# Single-residue changes in a nanobody against Thioredoxin-like 1-2

The target was the thioredoxin domain of chloroplastic Thioredoxin-like 1-2 from Arabidopsis thaliana.

Target sequence: ANHLVDSLLNAGDRLVVLDFYSPGCGGCKSLHPKICQLAETNPNVMFLKVNQEELRTMCHGLNVHVLPFFKFYRGAEGKVCSFSCTIATINKFKKALDKHGS

Starting nanobody, numbered sequentially along the chain: EVQLVESGGGLVQAGGSLRLFCAASGFTVSTYAMAWLRQAPGKRREWVADIYRRGNTFYADSVKDRFTISRDNAKNTVSLQMNSLKPEDTAIYFCARSRLPYPVFDGYLDYEYNYWGQGTQVTVSS

The predicted pose of the binder on its target:
Amino acid sequence: ANHLVDSLLNAGDRLVVLDFYSPGCGGCKSLHPKICQLAETNPNVMFLKVNQEELRTMCHGLNVHVLPFFKFYRGAEGKVCSFSCTIATINKFKKALDKHGS
Amino acid sequence: EVQLVESGGGLVQAGGSLRLFCAASGFTVSTYAMAWLRQAPGKRREWVADIYRRGNTFYADSVKDRFTISRDNAKNTVSLQMNSLKPEDTAIYFCARSRLPYPVFDGYLDYEYNYWGQGTQVTVSS
């Protein structure tokens, strides 16, 4: 968990995407290859995975109730958007990357 | 060099009010996100309120509408006004400075804070 804080501290002005998942989530598994592909094509965006099963209390307190879930953070603005998405709704993710990416 | 010193704690009757102060030295409070956390006997430390660089504030559900976090940039202090106090508010209250310029984990990760005061005791009697 401390790694998440250290990564955020080191992100600078980069867009940071928190990817909330669990090992038992089928939708998370289906989406993962597409997220990896987007990460490869967006090297200036920091992608951080958060395992909901390891951090259940925190994730619940952050209002992450449906997986997979994403929170986008940037610079001094803090959280700039959050949403869940599926392969069928991946355009939400792509639009968020385009809007908040450098 | 960085120090946070809390004051203003004490014994107060249920329904009463109390104001806590956090004096900061070695840095400027307006350039960091600052927080109040509390720890009751036998319980985990829990987040109470944050104030961010831009002055926006956030509160735990258990204290919302009763507590107000604020800061005084001229005195380099952060304060917590506590109204309508309940016995459940009894705890040691800590002032802390966040490593991050904005909230991400809402106090669920203690590592998010890199400097802590020694705390001030608040006791609310019935």

All structures and binding outcomes were computed predictions, with no experimental measurements behind them.

## Design 1: p.Tyr108Gln

Binder Tyr108, in CDR3, lay against target Thr57, Met58 and Gly61. All told, the p.Tyr108Gln variant was predicted to bind far more weakly than its parent, the starting nanobody. No reliable bound arrangement emerged. Glutamine probably could not replace a broad ring covering this helical patch.

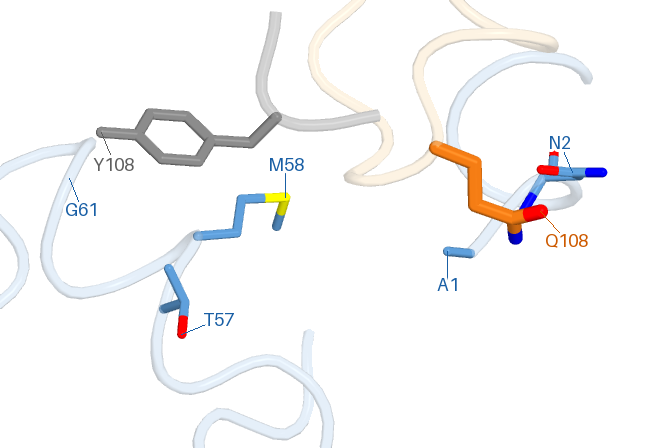
The p.Tyr108Gln change is overlaid on the parent pose, with the old side chain gray, the new one orange, and target residues, including Thr57, Met58 and Gly61, blue. Throughout, dashed lines are the polar contacts of just the one model drawn; the discussion ignores those that don't recur across predictions.

## Design 2: p.Phe105Tyr

Binder Phe105, in CDR3, sat among target Leu4, Val5, Leu8 and Met58. Owing to p.Phe105Tyr, the modelled complex weakened sharply. The nanobody could not be placed with confidence, perhaps because the added hydroxyl was costly to fit among nonpolar side chains.

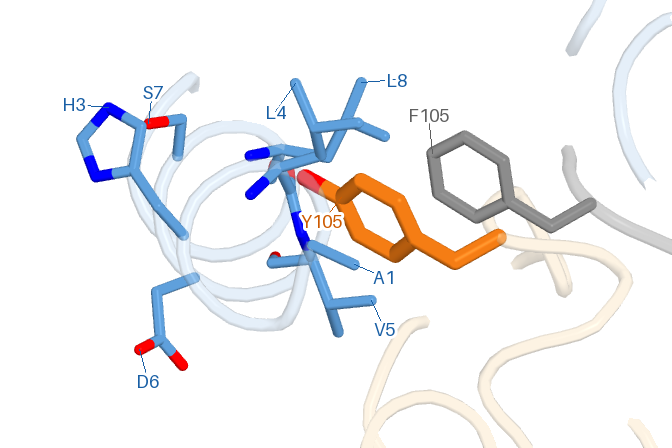
The p.Phe105Tyr change is overlaid on the parent pose near target Leu4, Val5 and Leu8.

## Design 3: p.Asp110Glu

Binder Asp110, in CDR3, had no consistent target contact. Upon p.Asp110Glu, the complex was predicted to form more readily, and this variant became the parent sequence. Glu110 likewise made no lasting contact. Elsewhere, binder Tyr52 met target Glu77, while binder Arg99 left target Val5. The longer acidic side chain may have adjusted the loop, but the contacts did not clearly explain the gain.

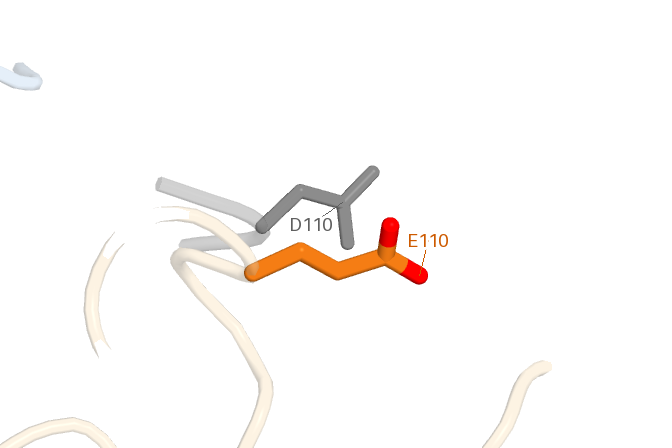
The p.Asp110Glu change is shown, with no target residue close enough to draw.

## Design 4: p.Ser98Asn

Binder Ser98, in CDR3, did not consistently touch the target. The p.Ser98Asn variant was predicted to bind far worse than the parent sequence. Its bound position was uncertain, and contacts offered no explanation. The loop's shape may depend on a small residue here.

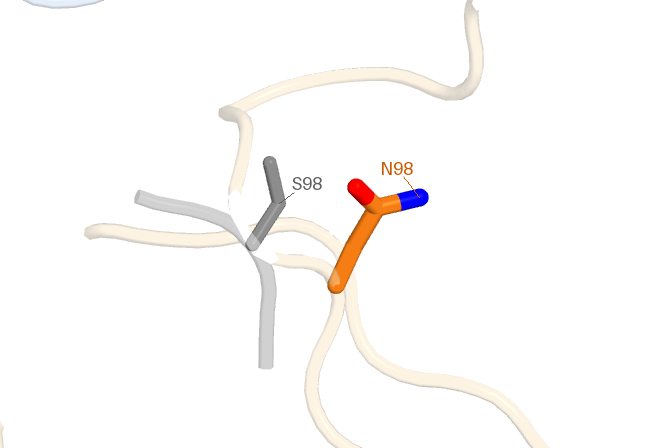
The p.Ser98Asn change is shown, with no target residue within drawing range.

## Design 5: p.Tyr111His

Binder Tyr111, in CDR3, touched target Asn2, Val5 and Asp6 and hydrogen-bonded to Asp6. If p.Tyr111His were made, the prediction indicated, binding would probably be compromised. His111 kept only the Asn2 contact. Binder Arg99 gained a salt bridge to target Asp6, and binder Leu109 lost target Ala1. The smaller ring apparently fell short of Val5 and Asp6, and the salt bridge did not compensate.

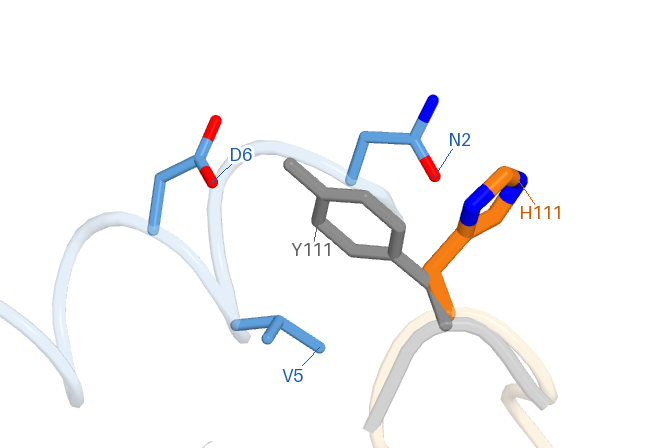
The p.Tyr111His change is shown with target Asn2, Val5 and Asp6.

## Design 6: p.Leu109Phe

Binder Leu109, in CDR3, rested against target Ala1 and Met58. All told, the p.Leu109Phe variant was predicted to bind much more weakly. No dependable pose was obtained. Although still hydrophobic, the rigid ring may have been too bulky for the site.

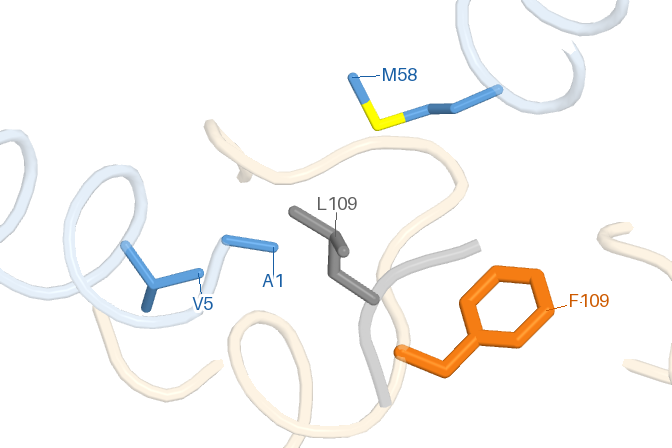
The p.Leu109Phe change is overlaid on the parent pose near target Ala1, Val5 and Met58.

## Design 7: p.Pro101His

Binder Pro101, in CDR3, only grazed target Gly75. Owing to p.Pro101His, the computed complex weakened greatly. Its geometry became uncertain. Because proline made so little contact, its value probably lay in restraining the loop backbone.

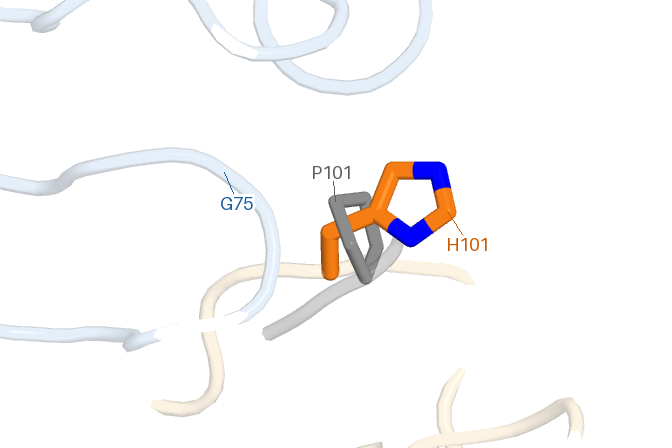
The p.Pro101His change is shown beside target Gly75.

## Design 8: p.Asp106Tyr

Binder Asp106, in CDR3, lay against target Leu62. Upon p.Asp106Tyr, the complex was predicted to form more readily, and the change joined p.Asp110Glu in the parent sequence. Tyr106 kept the Leu62 contact, binder Arg99 regained target Val5, and binder Tyr52 drew back from target Glu77. A broad aromatic face probably suited the leucine better than a charged carboxylate did.

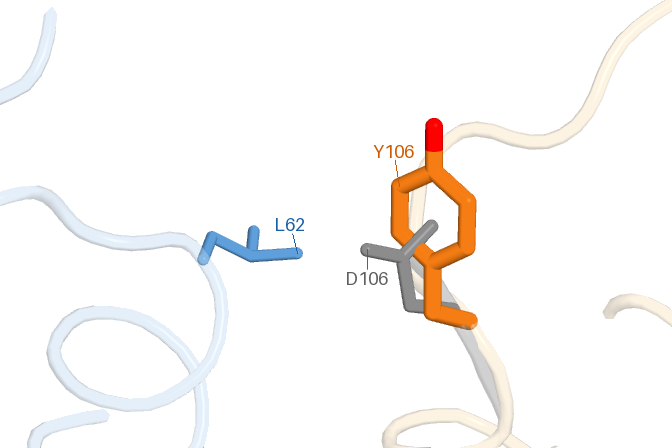
The p.Asp106Tyr change is shown beside target Leu62.

## Design 9: p.Leu100Ile

Binder Leu100, in CDR3, nestled against target Leu8 and Leu9. If p.Leu100Ile were made, binding would be expected to suffer severely relative to the new parent sequence. The variant had no well-defined pose. Isoleucine matches leucine in size but branches nearer the backbone, so shape probably mattered.

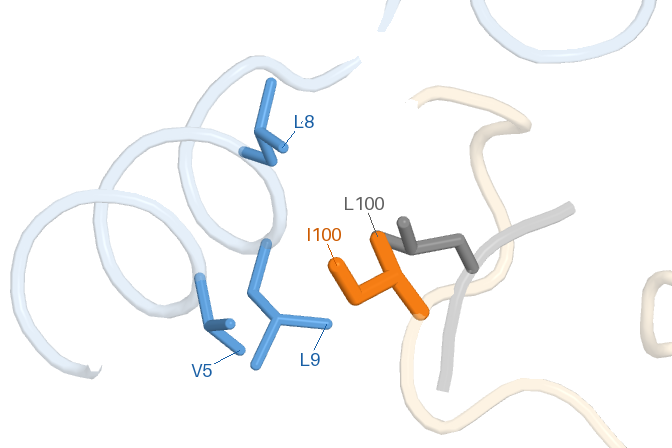
The p.Leu100Ile change is shown with target Val5, Leu8 and Leu9.

## Design 10: p.Tyr111Asn

Binder Tyr111 still contacted target Asn2, Val5 and Asp6, with its hydrogen bond to Asp6. The p.Tyr111Asn variant was predicted to bind worse. Asn111 touched target Asn2 and Val5 and hydrogen-bonded to the Asn2 backbone. Binder Arg99 added a salt bridge to target Asp6 and a contact with target Leu9, while binder Leu109 reached target Leu4. These additions apparently did not offset losing the ring and its bond to Asp6.

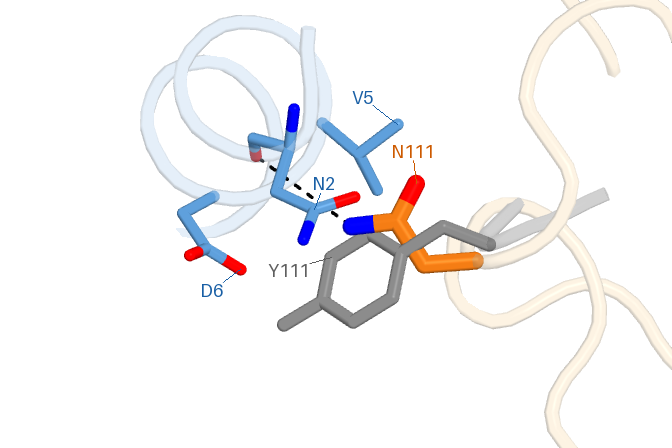
The p.Tyr111Asn change is shown with target Asn2, Val5 and Asp6.

## Design 11: p.Tyr102Leu

Binder Tyr102, in CDR3, covered target strand residues Tyr73, Gly75 and Gly78. All told, the p.Tyr102Leu variant was predicted to bind far more weakly. Leu102 retained Tyr73 and Gly78 but lost Gly75, which binder Pro101 now contacted. Glycines leave the backbone exposed, and a flat ring probably fitted that surface better than a branched chain.

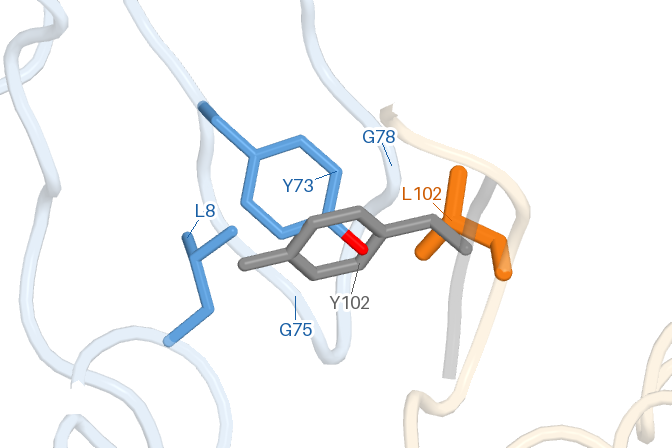
The p.Tyr102Leu change is shown with target Leu8, Tyr73, Gly75 and Gly78.

## Design 12: p.Phe105Leu

Binder Phe105 occupied the patch formed by target Leu4, Val5, Leu8 and Met58. Owing to p.Phe105Leu, the modelled complex weakened greatly. No trustworthy placement resulted. Taken with the tyrosine variant, this suggested that the patch required both the size of a ring and a wholly nonpolar surface.

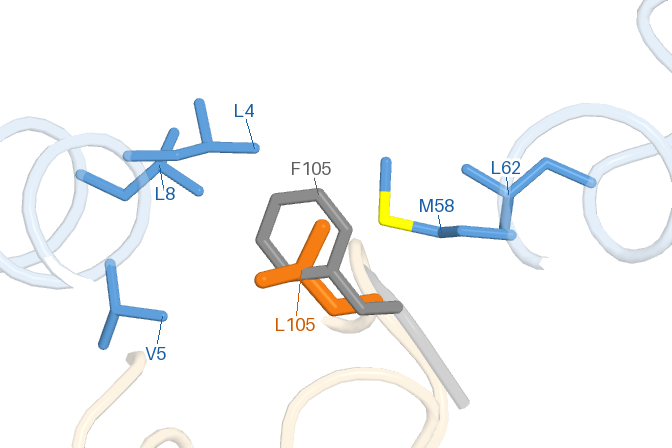
The p.Phe105Leu change is shown with target Leu4, Val5, Leu8, Met58 and Leu62.

## Design 13: p.Leu100Tyr

Binder Leu100 touched target Leu8 and Leu9 in the parent sequence. Upon p.Leu100Tyr, the complex was predicted to form far less readily. Tyr100 kept both contacts and added target Val5, which also gained binder Leu109 but lost binder Arg99. The contacts alone did not explain the loss. As with isoleucine, the side chain's shape may have fitted poorly.

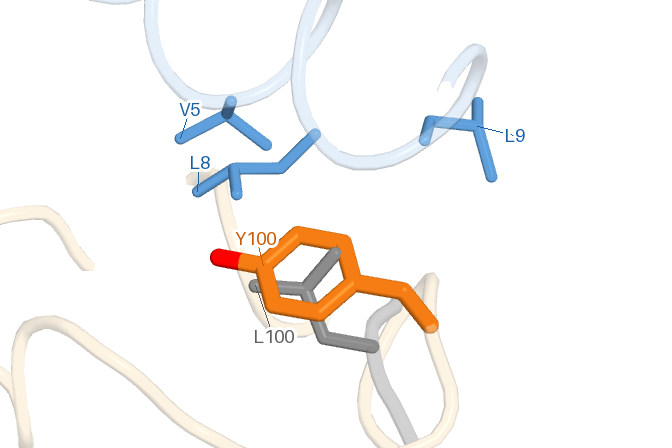
The p.Leu100Tyr change is shown with target Val5, Leu8 and Leu9.

## Design 14: p.Val104Phe

Binder Val104, in CDR3, bridged target Leu8 on a helix and Tyr73 on a strand. The p.Val104Phe variant was predicted to bind much worse. Its docking was unresolved, possibly because the space between helix and strand could not hold a ring.

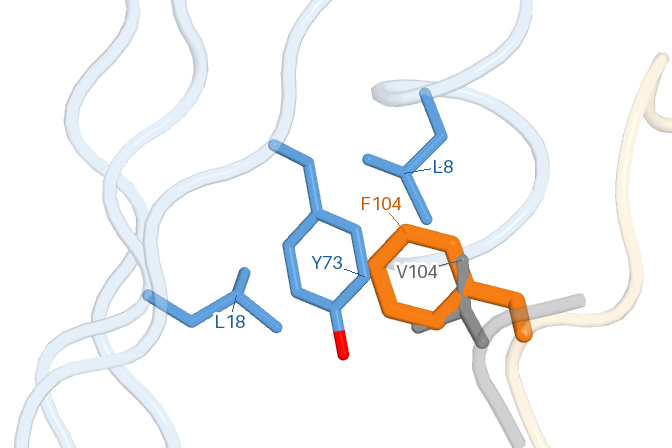
The p.Val104Phe change is shown with target Leu8, Leu18 and Tyr73.

## Design 15: p.Tyr106Val

Binder Tyr106 leaned on target Leu62. If p.Tyr106Val were made, the prediction indicated, binding would be severely compromised. No reliable complex emerged. Hydrophobicity alone therefore seemed insufficient, and the short, branched valine may have lacked reach or strained the loop.

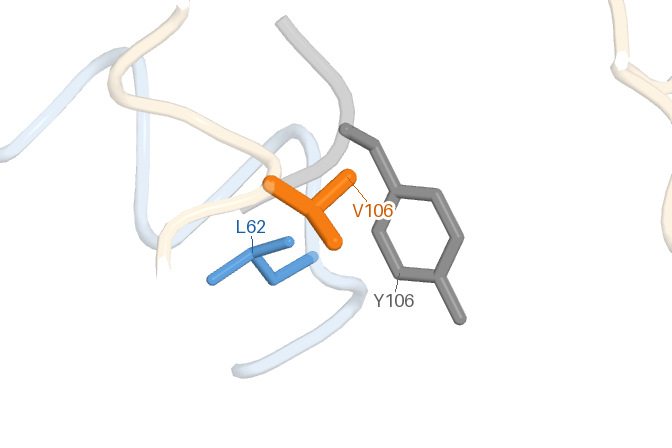
The p.Tyr106Val change is overlaid on the parent pose beside target Leu62.

## Design 16: p.Tyr111Phe

Binder Tyr111 lay on target Asn2, Val5 and Asp6 and hydrogen-bonded to the last of these. All told, the p.Tyr111Phe variant was predicted to bind far more weakly. Its pose was uncertain. Only the hydroxyl had been removed, which implicated the hydrogen bond. The milder losses with histidine and asparagine also suggested a preference for polarity here.

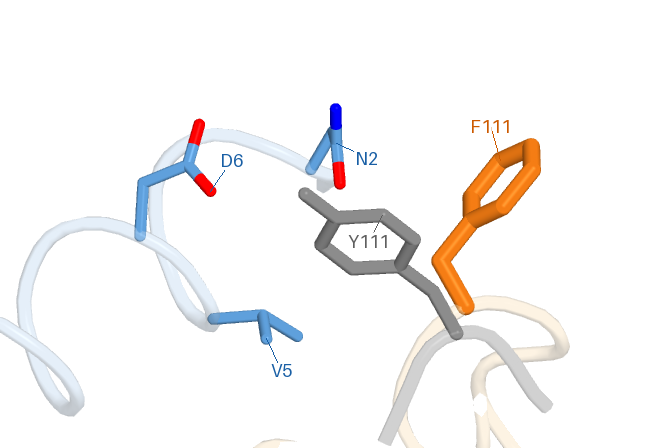
The p.Tyr111Phe change is shown with target Asn2, Val5 and Asp6.

## Design 17: p.Arg99Asn

Binder Arg99, in CDR3, rested on target Val5. Owing to p.Arg99Asn, the computed complex weakened sharply. Asn99 merely brushed target Leu9. Binder Leu109 lost target Ala1, and binder Tyr111 lost both its contact and its hydrogen bond with target Asp6. The long arginine probably helped hold other loop residues in position.

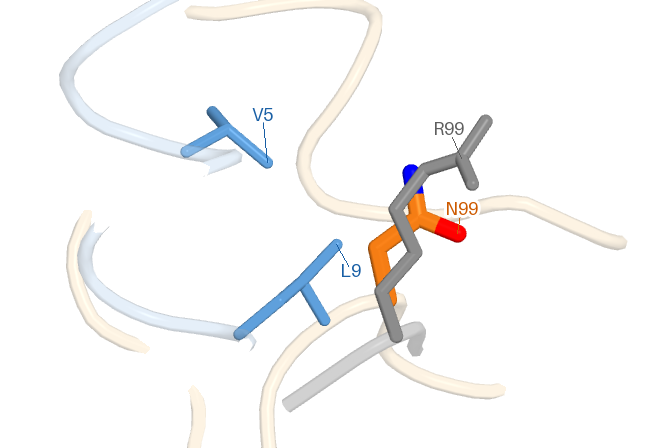
The p.Arg99Asn change is shown with target Val5 and Leu9.

## Design 18: p.Tyr52Asp

Binder Tyr52, in CDR2, made only glancing contact with target Glu77. Upon p.Tyr52Asp, the complex was predicted to form far more readily, and the change was retained. Asp52 had no persistent target contact, while binder Pro101 gained one with target Ala76. Removing the bulky ring may have let CDR3 settle, although the contacts did not account for so large a gain.

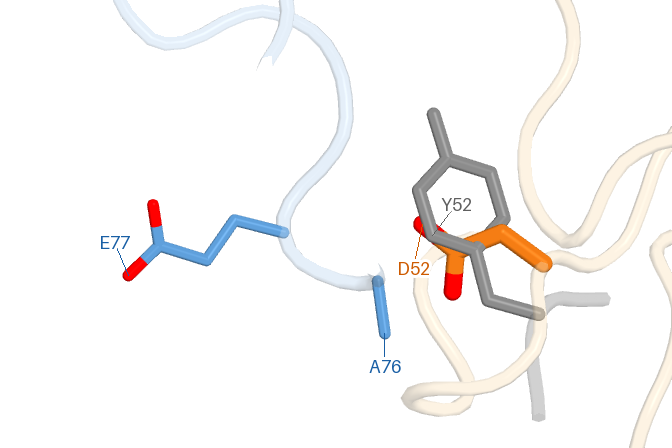
The p.Tyr52Asp change is shown with target Ala76 and Glu77.

## Final sequence and target preferences

The best design was p.Tyr52Asp/p.Asp106Tyr/p.Asp110Glu, which had a confidently modelled interface and was predicted to bind far better than the starting nanobody.

Final sequence: EVQLVESGGGLVQAGGSLRLFCAASGFTVSTYAMAWLRQAPGKRREWVADIDRRGNTFYADSVKDRFTISRDNAKNTVSLQMNSLKPEDTAIYFCARSRLPYPVFYGYLEYEYNYWGQGTQVTVSS

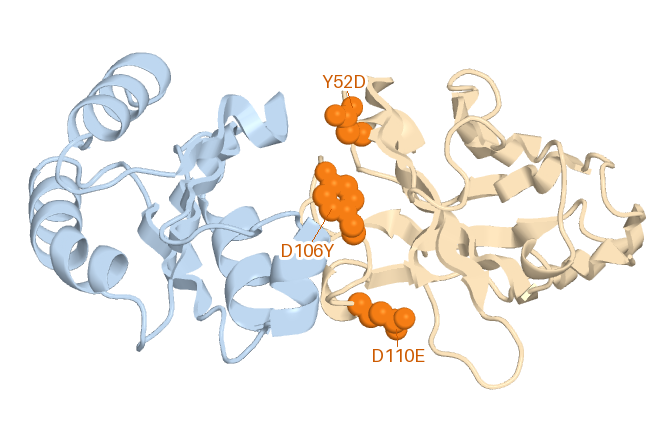
The whole final complex is shown with the target pale blue, the binder pale orange, and the side chains that differ from the start as orange spheres.

The predictions favored an interface carried by CDR3, with CDR2 adding a contact between binder Arg54 and target Glu77. The nonpolar target surface around Leu8 and Met58 called for closely fitted hydrophobic side chains: binder Leu100, Val104 and Phe105, with Leu109 beside target Ala1. Tyrosine rings were favored at binder position 102 over the target's glycine-rich strand surface, at 106 against target Leu62, and at 108 over target Thr57, Met58 and Gly61. Binder Tyr111 supplied the hydrogen bond to target Asp6, apparently supported by binder Arg99.

At binder positions with little direct contact, the predictions favored keeping Ser98 and Pro101 and using Asp52 and Glu110. They disfavored rings at 100, 104 and 109, altered branching at 100, the smaller nonaromatic replacements tried at 102, 105, 106 and 108, a hydroxyl at 105, a shortened side chain at 99, and loss of the tyrosine hydroxyl at 111.